The target is a PRC-barrel domain-containing protein from Bacillota.

Target sequence: MWVDEQQTLWEERNRDIWQLPIISDDGEYCGNVIAQIVEPQEYLVRYLVVFSKGEQKHYLLPSDTVERIDQVVQCKVEAAYLRELPPFGRQISRQFEEEVYKAIGLTPYWE

Starting minibinder: LEILDIIRLARLAGSEVVDLVMVIRLRNGNLVLIIYSDGGIDEIEVPDDEEEILRSLRRTFREIRARQ

In silico complex, binder last:
Amino acid sequence: MWVDEQQTLWEERNRDIWQLPIISDDGEYCGNVIAQIVEPQEYLVRYLVVFSKGEQKHYLLPSDTVERIDQVVQCKVEAAYLRELPPFGRQISRQFEEEVYKAIGLTPYWE
Amino acid sequence: LEILDIIRLARLAGSEVVDLVMVIRLRNGNLVLIIYSDGGIDEIEVPDDEEEILRSLRRTFREIRARQ
């Protein structure tokens, strides 16, 4: 019997992860989760809202980039790319989401 | 506050009505933004009392459903 890999990732993406630190793929601390954006129709968390004191900005981390969650949120993006994410100001549009995915070089979830 | 409870409550409003829900931890409470499929946005401040958070959200999403 095999385990559905997509179902396993769905369960990780739906965990309650308030205030955990974000650790980049190259091991750098990149802020703390301060909010979650859920998409109820898809039954999942779509983004983590992260505050980076070092960059003095909020940004959206796509849940697609989350590799593992324990004491930290380990993501598959290097810190240099995370620093290039556009600042988030509570307004979300498809255009803003496109900028997020472009900055980290990933195929958007809606394509 | 569990994210799955928020998802379940938001789905009570009708899965085609609520597009996204954003939950923001504030210093003295929580801010919940409800982003509708038609682009509308509602903002709800809930106190830093976990029982009140869930009760307030449940009431809000049931009211949204009743207005459809």

All structures here are computed, and every effect on binding comes from a calculated assessment of the interface rather than an experiment.

The first candidate is Val23Ile. In the binder's first strand, Val23 packs against target Trp18 and pairs its backbone with target Gln36. The candidate scores below the starting design, which remains the baseline. No reliable binding pose emerges, perhaps because the paired strands leave little room for an extra methylene.

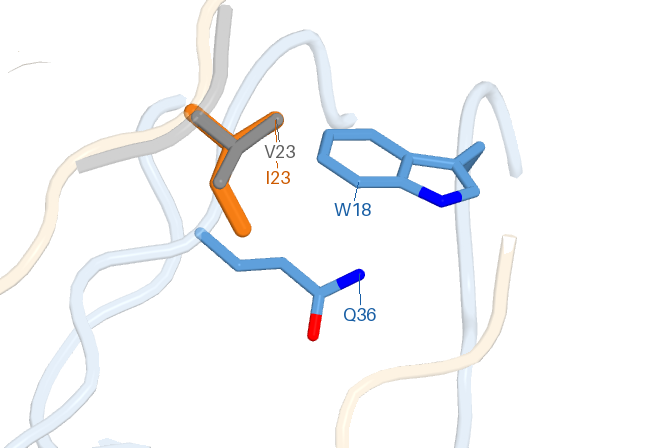
Val23Ile near target Trp18 and Gln36, with the old side chain gray, the new one orange and target residues blue. The close-ups each come from a single predicted structure, whose polar contacts are dashed; the text goes by what most predictions agree on, which may be fewer bonds.

Arg27Pro alters a binder loop residue that has no consistent contact with the target. The predicted effect is negative, and the placement becomes uncertain. Lost contacts cannot explain this, though proline may constrain the loop unfavorably.

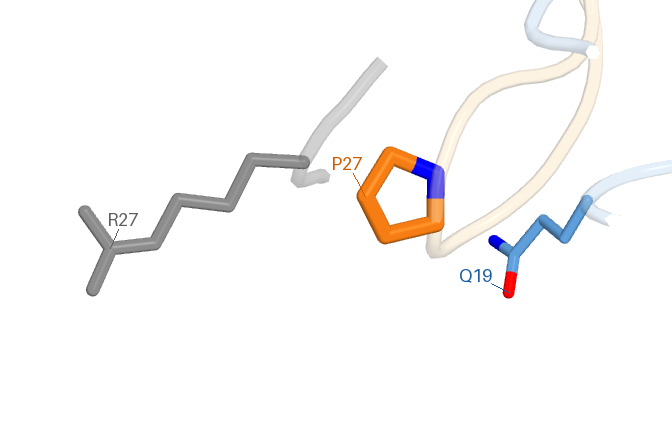
Arg27Pro overlaid on the baseline pose, with target Gln19.

Glu43Asp shortens an acidic side chain in the binder's third strand that grazes target Arg90. It scores below the baseline, without a dependable pose. Aspartate keeps the charge, but may reach the arginine less easily and generally suits strands less well.

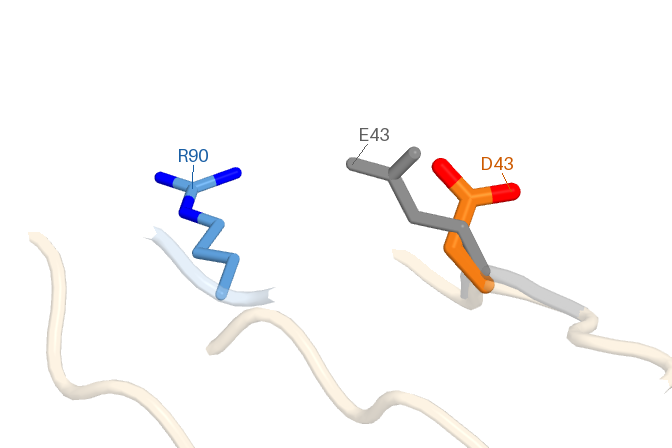
Glu43Asp overlaid beside target Arg90.

Ser15Val changes a binder loop residue that rests against target Gln41 and hydrogen-bonds to it through its own backbone. The predicted effect is strongly negative. No convincing complex forms in the model, and I suspect a branched, nonpolar side chain fits this polar contact poorly.

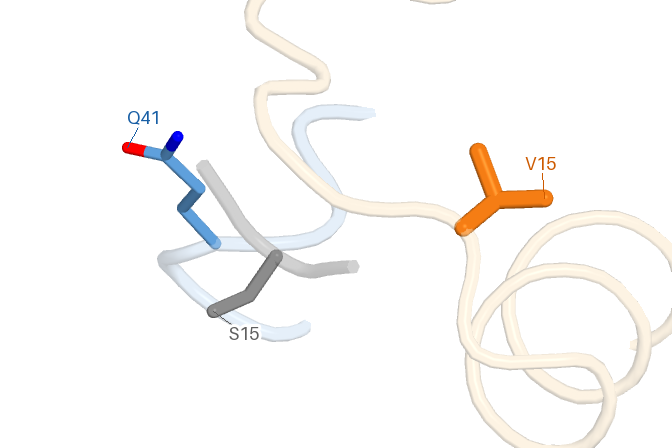
Ser15Val overlaid beside target Gln41.

In the binder's first helix, Ala10Lys replaces a methyl group lying against target Pro40. This candidate scores far below the baseline and cannot be placed with confidence. Lysine probably brings a charge into a nonpolar contact, where shedding its water would be costly.

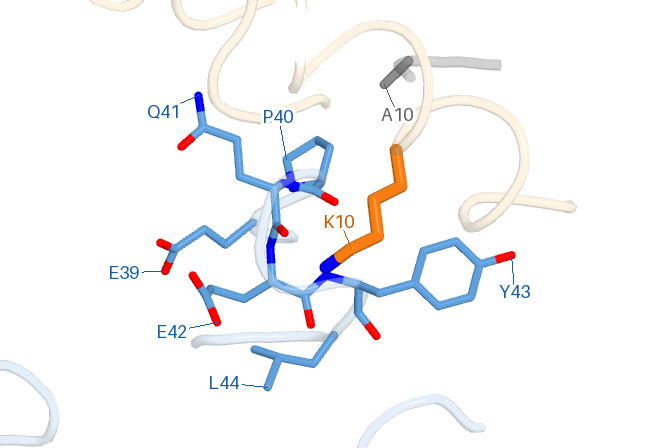
Ala10Lys overlaid near target residues Glu39 through Leu44.

Arg25Ile sits in the binder's first strand, where the arginine lies against target Trp18. The predicted effect is large and negative, with no trustworthy pose. A shorter side chain that branches near the backbone may be unable to offer the reach and flat face of arginine.

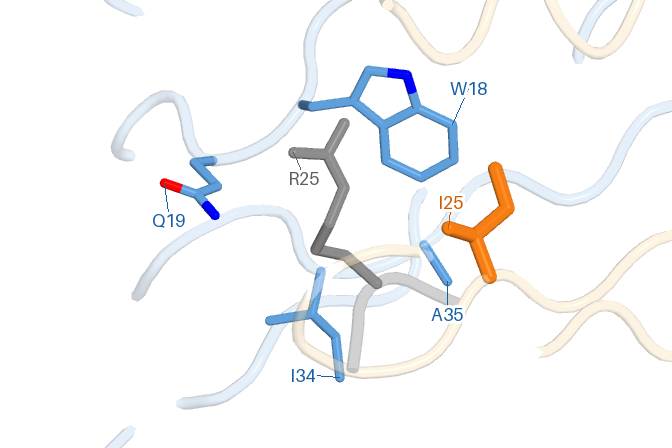
Arg25Ile overlaid near target Trp18, Gln19, Ile34 and Ala35.

Ile7Tyr changes a residue of the binder's first helix that nestles among target Val38, Pro40, Tyr43 and Leu44. It scores well below the baseline. The pose is again unresolved, plausibly because a rigid phenol ring overfills a site that isoleucine already fits.

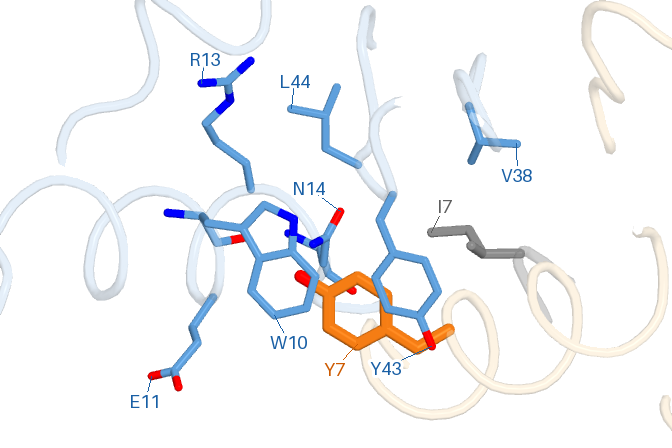
Ile7Tyr overlaid near target residues including Val38, Tyr43 and Leu44.

With Leu20Phe we return to the binder's first strand, where leucine touches target Ile37, Glu39 and Ile92. The candidate scores above the baseline and replaces it. Phenylalanine keeps those neighbors and also reaches target Arg46 and Glu97, so the ring appears to fill available space. Binder Asp19 also no longer lies close to target Glu39, which may ease a charge repulsion.

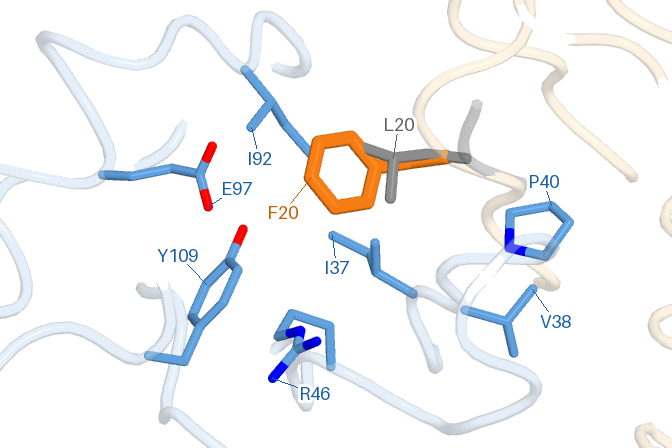
Leu20Phe among target residues including Ile37, Arg46, Ile92 and Glu97.

Next door, Val21Ala trims a binder residue that pairs its backbone with target Val38 and now packs against both Val38 and Pro40. The predicted effect is negative. The backbone pairing survives, but the packing goes, as do the hydrogen bond from binder Ser15 to target Gln41 and the contact of binder Leu33 with target Arg90. Valine's bulk and preference for strands probably help seat this edge.

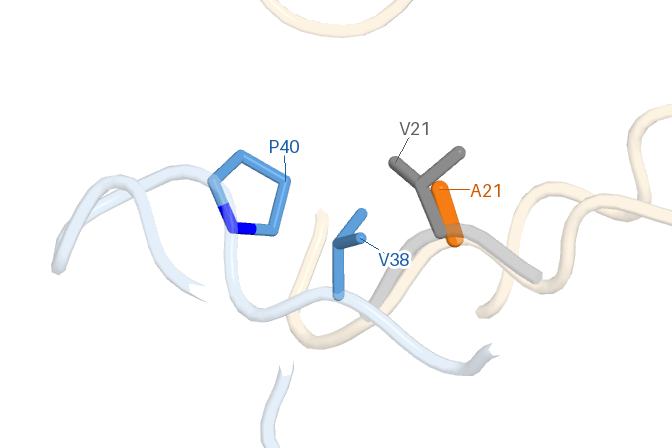
Val21Ala with target Val38 and Pro40.

Ala10Met, made on the baseline carrying Phe20, revisits the binder alanine against target Pro40. It scores far above the baseline and is carried forward. Methionine covers target Val38 as well as Pro40. Binder Ile3 gains contact with target Val45, and binder Ser15 with Pro40, while the Ser15 backbone hydrogen bond, binder Val21's packing on Val38 and a salt bridge between binder Glu43 and target Arg90 drop out. Set beside lysine, this suggests the site accepts length if the side chain is uncharged and greasy, although the baselines differ.

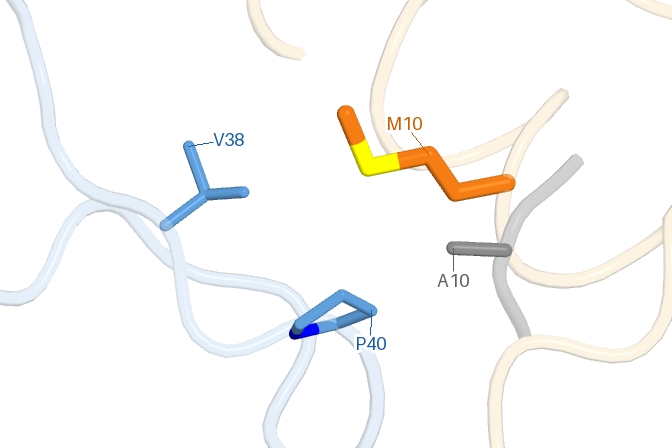
Ala10Met with target Val38 and Pro40.

Gly39Glu adds a side chain to a binder loop that only brushes target Gln91. The predicted effect is positive, making this the new baseline. The glutamate itself finds no stable partner. Elsewhere, binder Tyr36 packs against target Arg90 and hydrogen-bonds to its backbone, and binder Ser15 hydrogen-bonds to target Gln41. Binder Val21, Ile35 and Ile41 lose contact with target Pro40, Ile92 and Arg90, respectively. The benefit may be indirect, through a shift in the loop.

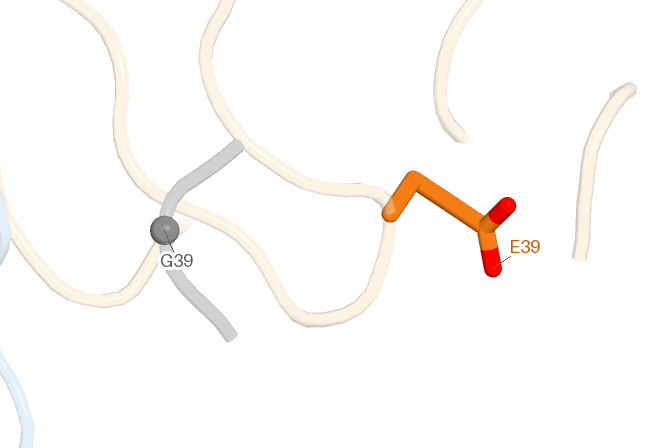
Gly39Glu with the earlier binder laid onto the new pose and no target residue close enough to draw.

Leu26Pro changes a position in the binder's first strand with no lasting target contact. It scores level with the baseline and is not kept. Proline finds no partner either, and binder Arg11 stops packing against target Pro40. This end of the strand seems to tolerate losing a backbone hydrogen-bond donor.

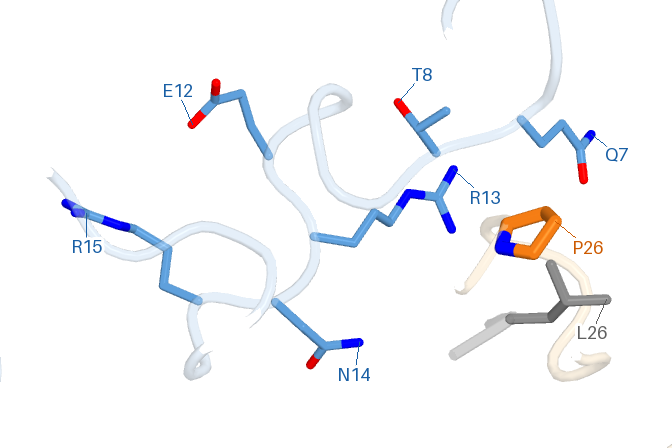
Leu26Pro near target Gln7, Thr8 and Glu12 through Arg15.

Arg25Tyr returns to binder Arg25, which in the current baseline rests against target Asp16. The predicted effect is neutral, so arginine stays. Tyrosine packs against target Arg15 instead. A positive charge thus looks dispensable here, and a long, flat side chain may serve where isoleucine does not, though that substitution was made on an earlier baseline.

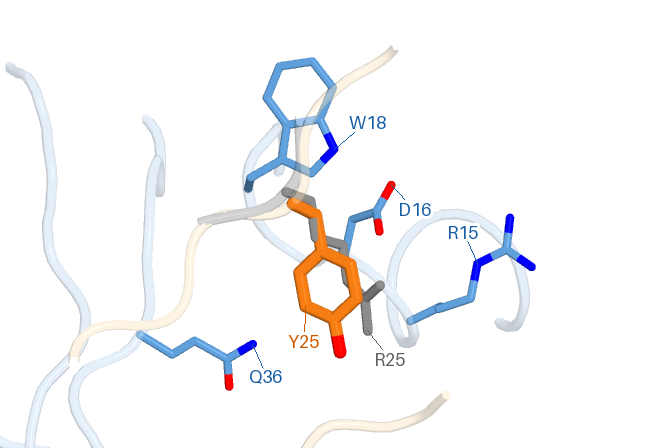
Arg25Tyr near target Arg15, Asp16, Trp18 and Gln36, with the earlier binder laid onto the new pose.

Ile41Val removes a carbon from a residue in the binder's third strand that just skims target Arg90. The candidate scores about even with the baseline, which stands. Valine makes no regular target contact, while binder Met22 picks up Arg90. The original contact probably contributes little.

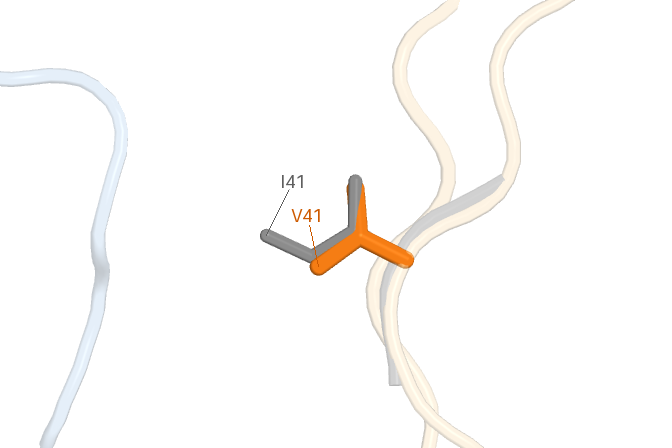
Ile41Val with the earlier binder laid onto the new pose and no target residue within drawing range.

Leu26Tyr puts an aromatic ring in place of the binder leucine that has no steady partner. The predicted effect is negligible, and leucine remains. Tyrosine also fails to engage the target, which, together with proline, suggests this side chain matters little to the interface.

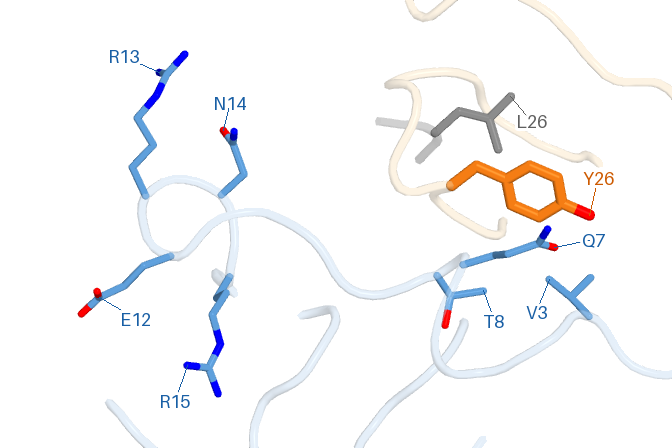
Leu26Tyr near target residues including Val3, Gln7, Thr8 and Glu12.

Ile34Leu moves the branch point of a residue in the binder's second strand that lightly touches target Arg90. It scores much like the baseline and is left out. Leucine reaches target Trp2 and binder Ile41 packs against Arg90, but binder Arg11 and Tyr36 lose their packing on target Pro40 and Arg90, respectively. The gains and losses may simply cancel.

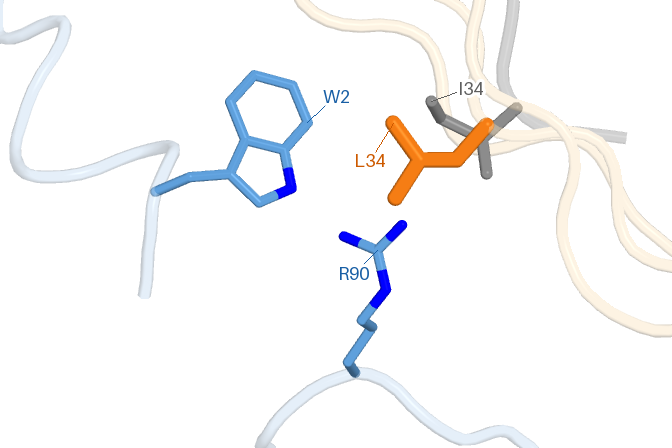
Ile34Leu with target Trp2 and Arg90.

Glu16Ala removes a charge from a binder loop residue at the fringe of target Gln41. The predicted effect is essentially nil, and the baseline holds. Alanine makes the same glancing contact, so the carboxylate appears to add little.

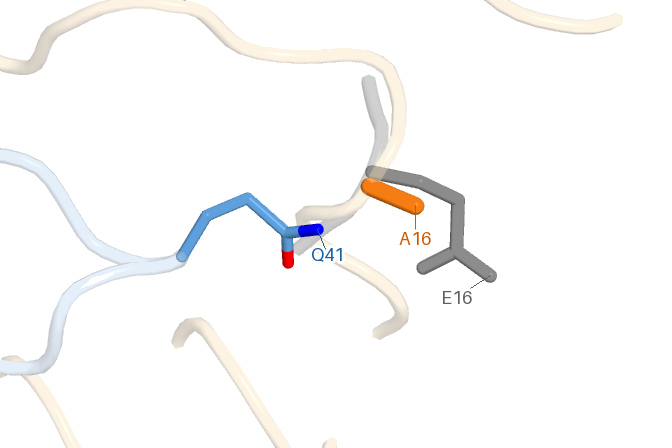
Glu16Ala beside target Gln41.

The best design carries Ala10Met + Leu20Phe + Gly39Glu. It scores far above the starting design and has a confidently predicted interface.

Final sequence: LEILDIIRLMRLAGSEVVDFVMVIRLRNGNLVLIIYSDEGIDEIEVPDDEEEILRSLRRTFREIRARQ

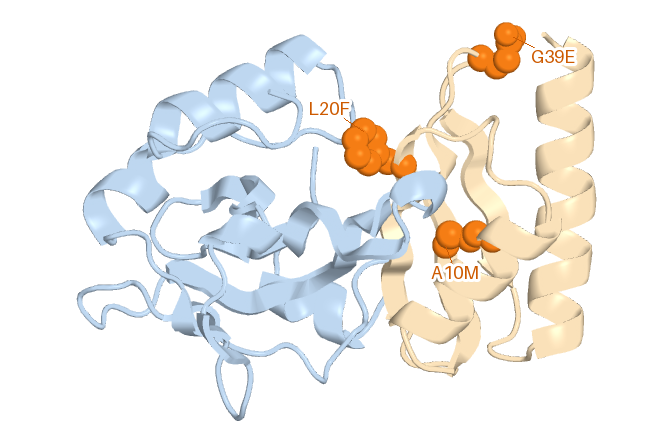
The final complex, with the target pale blue, the binder pale orange and side chains that differ from the start as orange spheres.

For this target, the predictions favor a binder that pairs a strand with target Gln36 and Val38 and lays a helix over the nonpolar patch of target Val38, Pro40, Tyr43 and Leu44. On the binder's strand, they favor valines at 21 and 23 and an aromatic ring at 20, reaching from target Ile37 and Ile92 toward Arg46 and Glu97. Met22, never varied, packs against target Ala35, Ile37, Val49 and Phe88. On the binder's helix, they favor a compact aliphatic residue at 7 and a flexible hydrophobic one at 10, with Ile3 extending the packing.

Polar contacts border this core in the final model. Binder Arg11 hydrogen-bonds to the backbone of target Pro40 and Gln41, binder Ser15 to Gln41, and binder Tyr36 and Glu43 engage target Arg90, the glutamate through a salt bridge. Glutamate is preferred to glycine at binder position 39, probably indirectly, and arginine or tyrosine serves at 25. Binder positions 16, 26, 34 and 41 tolerate the substitutions tried, without gain.

The predictions argue most strongly against tyrosine at binder position 7, lysine at 10, valine at 15 and isoleucine at 25. They also disfavor shrinking Val21, enlarging Val23, shortening Glu43 and placing proline at 27.